Researcher: What is the target, and where does the binder sit?

Modeller: The target is the outer-membrane lipoprotein LolB from Halieaceae. The site combines helices, strands and loops, with both hydrophobic and acidic side chains. All structures and binding outcomes here are computational predictions, not assay results.

Researcher: The target sequence is: MIDWLSEARLKPLLLIICMASHLGCVNPGVDKNRTSETTLSNAPADLSPWIATGKLAVTAEGETSTARFEWRRHNLNHDTITVSGPFSINRQIMERHGDSLVWRDGDKTRPLSEISTLGSPLRFLAAQQPEVIGQWLLGYPGNSEVLQLEVLTWQPAPPWMLPEQMTLVSDGLSVRIIVSEWEIGAQQ

The starting design, a 67-residue minibinder, is: MSEEEKIEEYLKEIRKKLLRLFVKGKIKEFKEYARLKKAFEILEKYPHYKEKFPALYRILKIVFENE

Predicted complex (target, then binder):
């Protein structure tokens, strides 16, 4: 796990509120505006296809469990989510077809009722509809009544600006998502 | 409080406790199993509550539909 938990808001960027970038002691707002206008727009909520690779950390009552993920949205009705733990014990796959979610452990399809045998990151995903989380990954809070989304940092993924770090918070539950790589495109 | 508001508060209370326990893999620590069953029956019968509590409904489906 990386030190991204500092959620640095690194506000080196936000802290640097200046109007004249060349002086350094002036408002960084000019640079901020330049970043906003020159880097790209937010993606639409229905963007597909894409691949997001990253880490998911679930904290409940001070106890944190992490997993790596590769999230493939093939189209608006088809996701493949591959999740592996720190020891890569077994690659777990969740596939969404419309409103249906199927869990596979290797080549075996497993009932979601047995998900308690796995870590908290996978159980968290199983409790959510993947289309909702896919929208969170794109920066859209959706109509979540349980979890509150905050995008902490954004990154370029031309032609879009897409989330890099996100948190989702509810009573007694905190989730952090870091997307280390976006791959945007329709091919293959 | 209206009857609909009472049902919504009931569902909210269960959702709050259940989501955390489910994520921790500790559903069996929810001691009031009858309340989960009642909540599930409400959500199965009334679509407008199901639409308001999709996370709760999804967890309850996982708990009750493994048979």
């Amino acid at each position: 796990m990386i030190d991204w938990l500092s959620e640095a808001r690194l506000k080196p960027l936000l802290l640097i509120i200046c109007m004249a970038s060349h002086l350094g002691c002036v408002n960084p707002g000019v640079d901020k505006n330049r970043t906003s206008e020159t880097t790209l727009s937010n993606a639409p909520a229905d963007l597909s296809p894409w691949i997001a690779t990253g880490k998911l950390a679930v904290t409940a009552e001070g106890e944190t469990s992490t997993a790596r993920f590769e999230w493939r949205r093939h189209n608006l009705n088809h996701d493949t989510i591959t999740v592996s733990g720190p020891f890569s014990i077994n690659r777990q796959i969740m596939e969404r077809h419309g409103d249906s979610l199927v869990w596979r452990d290797g080549d075996k399809t497993r009932p979601l009722s047995e998900i308690s045998t796995l870590g908290s990151p996978l159980r968290f995903l199983a409790a959510q509809q993947p289309e909702v989380i896919g929208q969170w990954l794109l920066g859209y809070p959706g109509n979540s009544e349980v979890l509150q989304l905050e995008v902490l940092t954004w990154q370029p993924a031309p032609p879009w600006m897409l989330p890099e770090q996100m948190t989702l918070v509810s009573d007694g539950l905190s989730v952090r998502i870091i997307v280390s790589e976006w791959e945007i495109g329709a091919q293959q | 409080m209206s009857e609909e508001e009472k049902i919504e508060e009931y569902l909210k209370e269960i959702r709050k406790k259940l989501l955390r326990l489910f994520v921790k893999g500790k559903i069996k620590e929810f001691k009031e199993y009858a309340r989960l069953k009642k909540a599930f029956e409400i959500l199965e019968k009334y679509p407008h509550y199901k639409e308001k509590f999709p996370a709760l409904y999804r967890i309850l489906k996982i708990v009750f539909e493994n048979e």

How do they meet?

Modeller: On the binder's first helix, Leu19, Phe22 and Val23 rest against target residues including Ile115, Phe124, Ala127 and Leu173. The binder's Arg15, Lys16, Arg20 and Lys24 form salt bridges with the target's Glu145, Asp171 and Glu61. The binder's fifth helix adds Arg58, Ile59 and Ile62. Each round mutates the working design, meaning the best so far, and is compared with it.

Researcher: What does the first round, I59M, do?

Modeller: It is expected to leave affinity about the same. Isoleucine and methionine both lie against target Ala127, so either hydrophobic side chain seems to serve, although binder Arg58 loses its packing with target Gln128. The starting design stays.

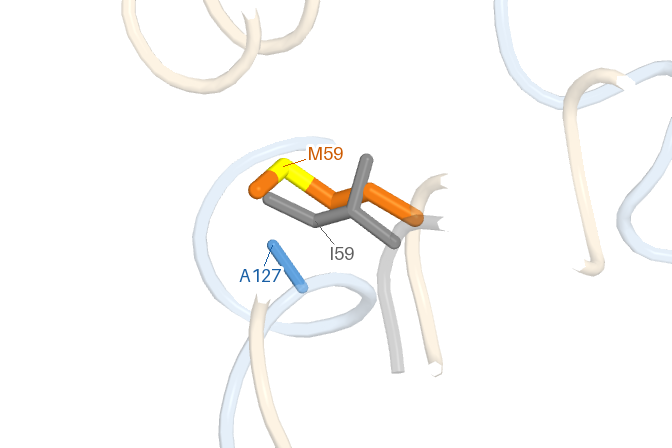
I59M beside target Ala127, with the old side chain gray, the new one orange and the target blue. The close-ups each come from a single predicted structure, whose polar contacts are dashed; the discussion ignores those that don't recur across predictions.

Researcher: And I62E, on the same helix?

Modeller: That is predicted to bind far worse and is dropped. Binder Ile62 leans on target Leu112, whereas the glutamate variant has no reliable placement. A charge is probably a poor partner for that leucine, which cannot compensate it for lost water.

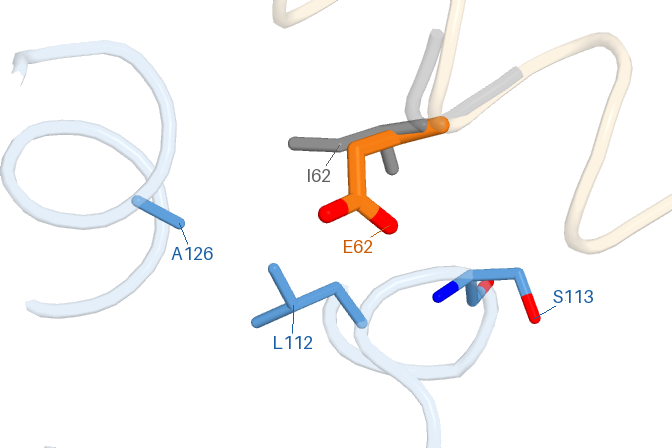
I62E, overlaid on the earlier pose, near target Leu112, Ser113 and Ala126.

Researcher: What about I14L/K38G?

Modeller: The pair is expected to enhance affinity and gives a new working design. Neither binder position, 14 in the first helix or 38 in a loop, touches the target steadily before or after. The contacts do not explain the gain, and neither mutation can be credited alone.

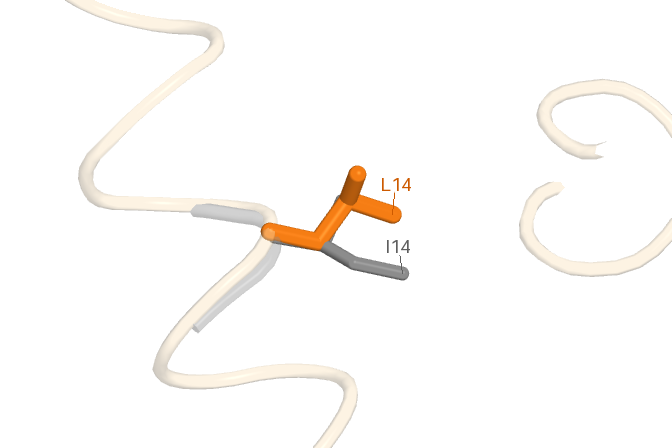
I14L, with no target residue close enough to draw.

Researcher: How does V23S/G25W/N66D fare?

Modeller: It is a much poorer predicted binder and is discarded. Binder Val23 nestles against target Phe124 and Leu173, with backbone hydrogen bonds to Ser120 and Arg123, while the binder's loop residues Gly25 and Asn66 only graze the target. The variant cannot be placed with confidence. Losing valine's hydrophobic surface is a plausible cause, but the other mutations may contribute.

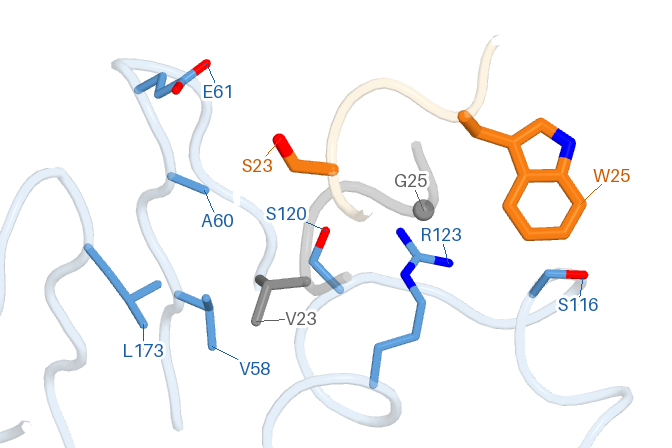
V23S/G25W, overlaid on the earlier pose, near target Ser120, Arg123 and Leu173.

Researcher: What happens with F22D?

Modeller: It is expected to reduce affinity greatly, so Phe22 stays. That binder ring lies against target Ile115, Arg123 and Ala127, and the residue makes a backbone hydrogen bond to Arg123. With aspartate, no dependable bound arrangement emerges. A short, charged side chain presumably cannot cover this largely nonpolar patch.

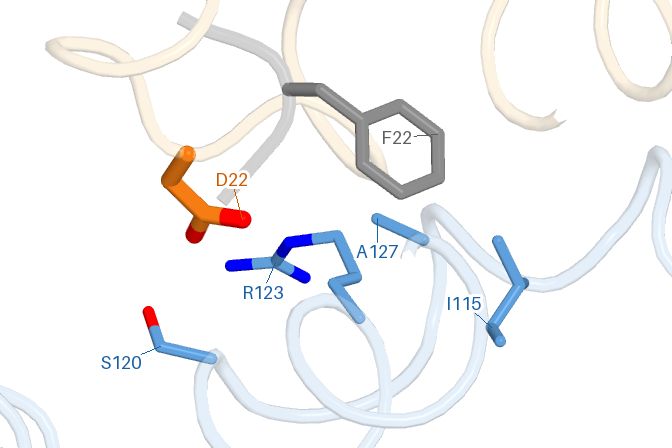
F22D, overlaid on the earlier pose, near target Ile115, Arg123 and Ala127.

Researcher: And K16A/R58K?

Modeller: It is predicted to bind about equally well, and the working design stands. Binder Ala16 gives up lysine's packing and salt bridge with target Asp171. Binder Lys58 keeps arginine's contact with target Ala127 and its hydrogen bond to the Gln128 backbone, but loses the Ala126 bond and Gln128 packing. Binder Leu19 gains target Leu147. The lost contacts seem either dispensable or offset.

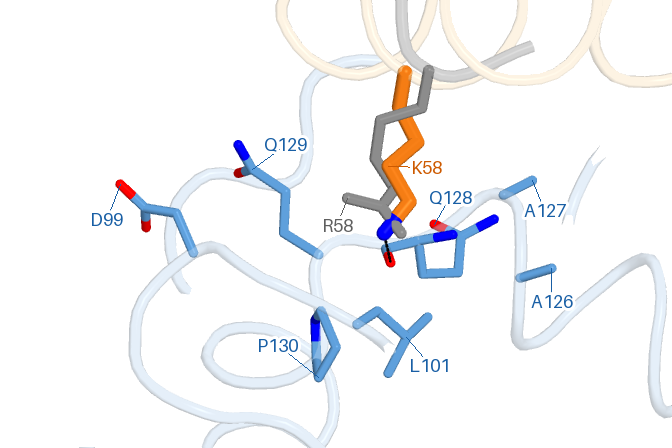
R58K near target Ala126, Ala127 and Gln128.

Researcher: What comes of L56F/N66Y?

Modeller: The variant is expected to be a weaker binder and is set aside. Binder position 56, in the fifth helix, only brushes target Glu145 either way, while Tyr66 settles against target Ser113, which asparagine skimmed. Other contacts appear, including a salt bridge from binder Lys24 to target Glu63, but packing on target Asp171 and Ala126 is lost. This mixed exchange offers no clear explanation.

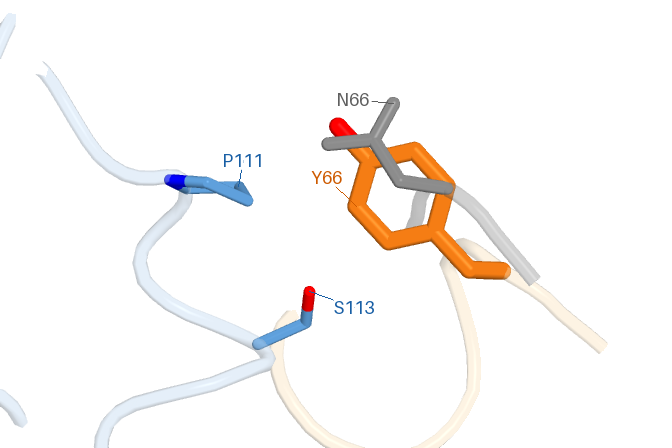
N66Y near target Pro111 and Ser113.

Researcher: What about F40S, in the third helix?

Modeller: It is predicted to bind better and is carried forward. Neither side chain has a lasting contact with the target. Elsewhere, binder Ile27, Pro54 and Arg58 gain packing on target Ser116, Gln129 and Pro130 respectively, while some on Gln128 and Ala126 disappears. The mutation may act indirectly, by shifting how the helices sit.

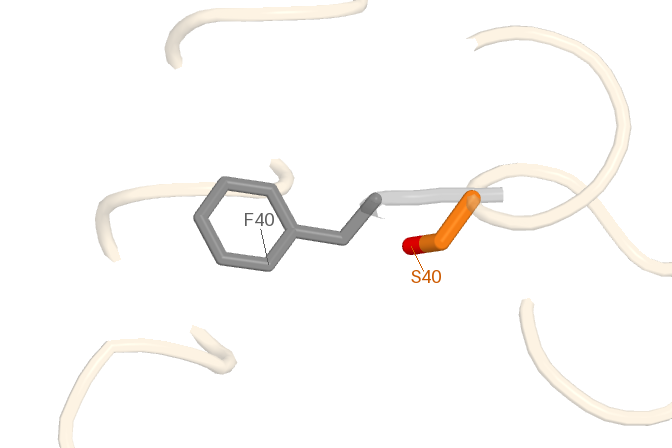
F40S, with no target residue close enough to draw.

Researcher: How does I27T/A55Q do?

Modeller: It is a better predicted binder and becomes the working design. In the binder's second helix, Thr27 hydrogen-bonds to target Ser116, where isoleucine only packed. In the fifth, Gln55 hydrogen-bonds to target Gln128, where alanine hardly reached the surface. Binder Phe22 also gains target Ala126, and binder Pro54 a backbone hydrogen bond to target Gln129. Pairing polar groups probably helps, though the mutations' shares are unknown.

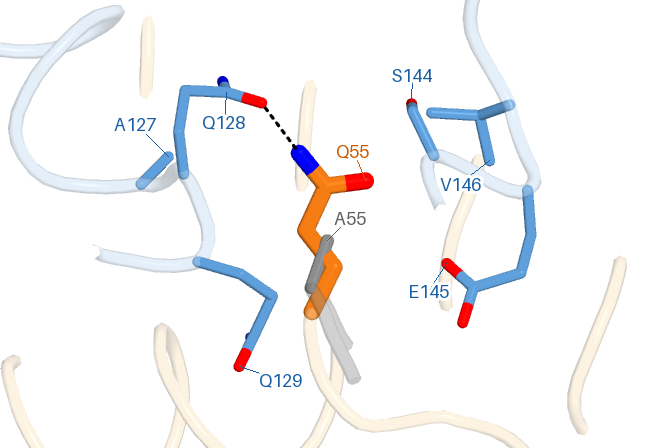
A55Q near target Gln128, Glu145 and Val146.

Researcher: And R20K/F22A?

Modeller: The pair is expected to reduce affinity sharply and is not kept. Binder Arg20 forms a salt bridge with target Glu61, bonds to the Asp171 backbone and touches Gly172, but the variant's placement is uncertain. Lysine retains the charge while alanine removes the whole ring at binder position 22, making F22A the likelier cause, though it is not isolated.

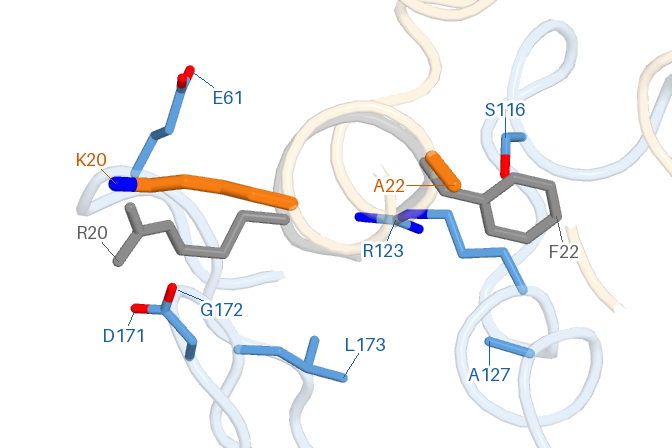
R20K/F22A near target Glu61, Arg123, Ala127 and Asp171.

Researcher: What does L19P do?

Modeller: It is predicted to bind worse, so leucine stays. Binder Leu19 rests on target Leu173, whereas proline makes no steady contact, and the salt bridge from binder Lys16 to target Asp171 goes too. New contacts with target Val146 and Ser113 apparently do not compensate. Lacking a backbone amide hydrogen, proline may also distort the first helix.

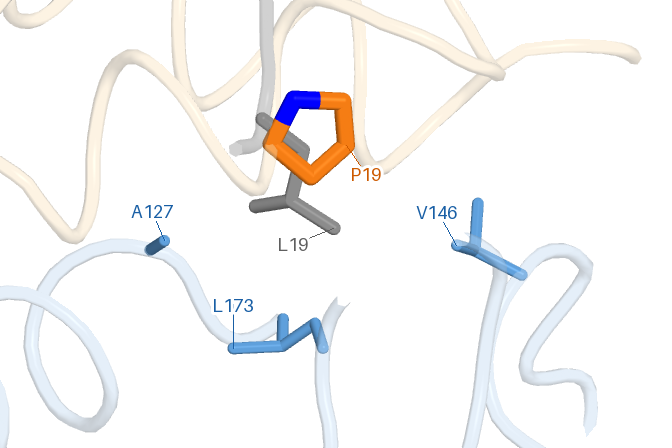
L19P near target Ala127, Val146 and Leu173.

Researcher: What about R20F/Q55K/N66H?

Modeller: That is expected to be a far weaker binder and is dropped. It has no trustworthy pose. Phenylalanine cannot reproduce binder Arg20's salt bridge to target Glu61, and lysine may not preserve binder Gln55's bond to target Gln128. Binder Asn66 only grazed target Ser113. The damage cannot be assigned to one mutation.

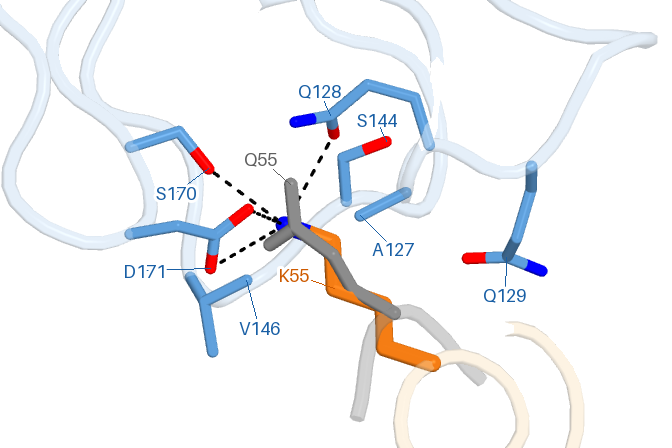
Q55K near target Gln128, Val146 and Asp171.

Researcher: How does F22H fare?

Modeller: It is a much poorer predicted binder, leaving the working design unchanged. Binder His22 contacts target Ser116 and bonds to the Arg123 backbone, but phenylalanine's packing on Ile115, Arg123, Ala126 and Ala127 is gone. Despite some gains elsewhere, binder Leu19, Arg20 and Val23 each lose a contact. Histidine is aromatic but more polar, suggesting that a ring alone is insufficient.

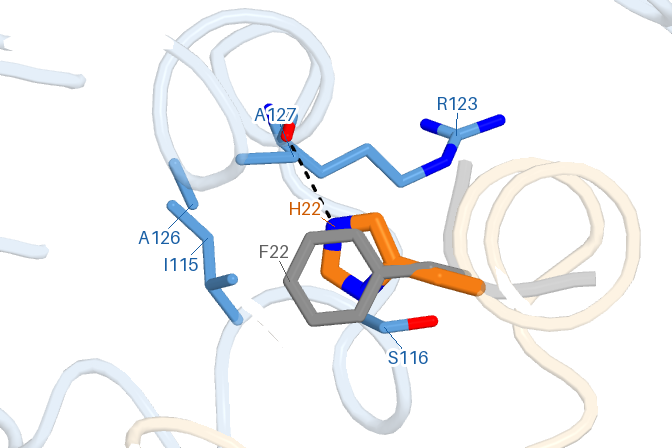
F22H near target Ile115, Ser116, Arg123 and Ala127.

Researcher: And V23S/E65Q?

Modeller: This variant is predicted to bind far worse and is discarded. Binder Ser23 still touches target Leu173 but loses Phe124 and the backbone bonds to Ser120 and Arg123. In the binder's closing loop, Gln65 loses glutamate's contact with target Ser113, and contacts along the first helix rearrange. Both rounds with serine point to a need for hydrophobic bulk at 23, though neither isolates it.

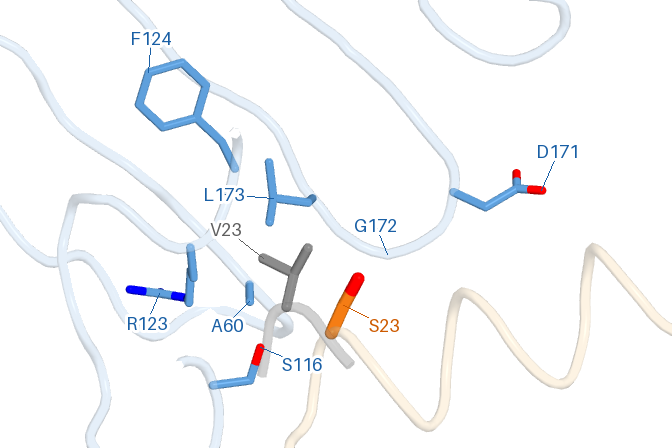
V23S near target Arg123, Phe124 and Leu173.

Researcher: What comes of F22R/K52N/R58M?

Modeller: It is expected to reduce affinity greatly and is not adopted. No convincing complex emerges. Arginine brings charge to binder position 22, and methionine cannot make binder Arg58's side-chain bonds to the target backbone at Ala126 and Gln128. Either could matter. Binder Lys52, in the fourth helix, had only a glancing contact with target Glu145.

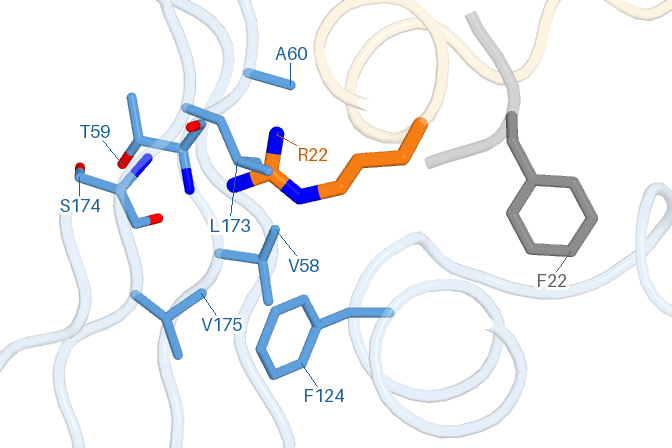
F22R, overlaid on the earlier pose, near target Ala60, Phe124 and Leu173.

Researcher: What about F22M/K52E/Q55T?

Modeller: It is expected to be a stronger binder and becomes the working design. Binder Met22 keeps the backbone bond to target Arg123 and packing on Ala126 and Ala127, though not on Ile115 or Arg123. Binder Thr55 trades the bond to target Gln128 for backbone and side-chain hydrogen bonds to Glu145, plus packing on Val146. Binder Glu52, like lysine, scarcely reaches target Glu145. Methionine may preserve enough hydrophobic cover while threonine adds grip, but their effects are not separated.

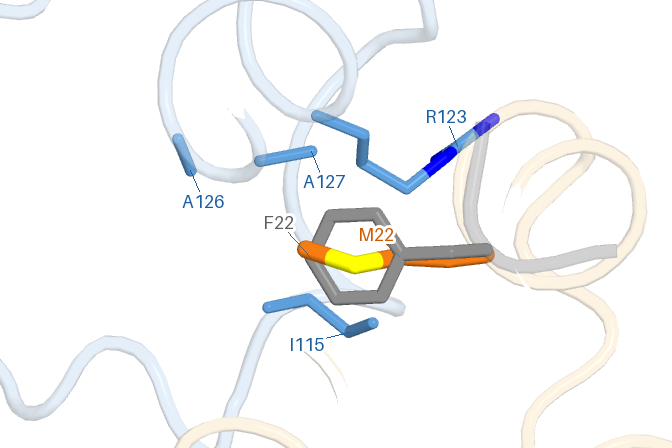
F22M near target Ile115, Arg123, Ala126 and Ala127.

Researcher: And R20Q/I62Q?

Modeller: It is predicted to bind much worse and is dropped. The variant lacks a reliable pose. Glutamine removes the charge that binder Arg20 offers target Glu61 and replaces binder Ile62 with a polar group beside target Leu112. Either loss, or both, could be responsible.

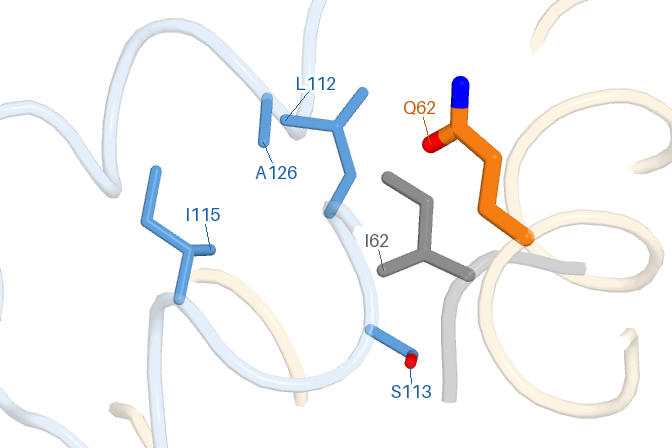
I62Q near target Leu112, Ser113, Ile115 and Ala126.

Researcher: Which design is best overall?

Modeller: The one carrying I14L/F22M/I27T/K38G/F40S/K52E/A55T, a far better predicted binder than the start, with a confidently modelled interface. Its sequence is: MSEEEKIEEYLKELRKKLLRLMVKGKTKEFKEYARLKGASEILEKYPHYKEEFPTLYRILKIVFENE

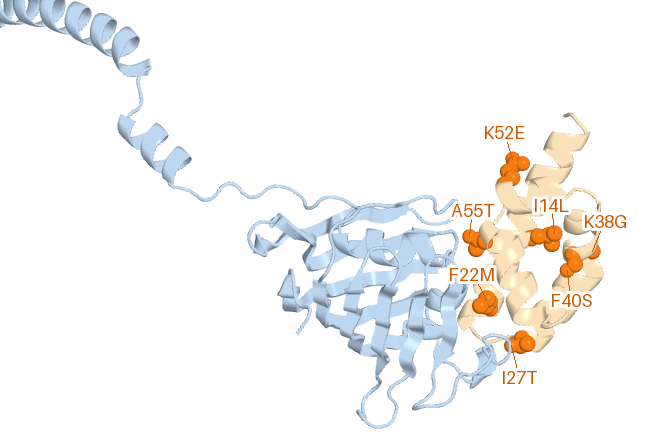
The final complex, with the target pale blue, the binder pale orange and side chains that differ from the start as orange spheres.

Researcher: So what does this target want from a binder?

Modeller: The predictions favor a hydrophobic center: phenylalanine or methionine at binder position 22 against target Ala126 and Ala127, valine at 23 against target Phe124 and Leu173, leucine at 19 against target Leu173, and isoleucine at 62 against target Leu112. Binder position 59 accepts isoleucine or methionine.

Around that center, they favor binder Arg20 facing target Glu61, arginine or lysine at 58 bonding to the target backbone, and hydrogen-bonding side chains such as threonine at 27 and 55, although this evidence comes from combined mutations. Positions off the interface also count, as binder Ser40 shows. The predictions disfavor charged or polar residues at binder positions 22 and 62, proline at 19 and, less certainly, alanine at 22, serine at 23 and replacing Arg20.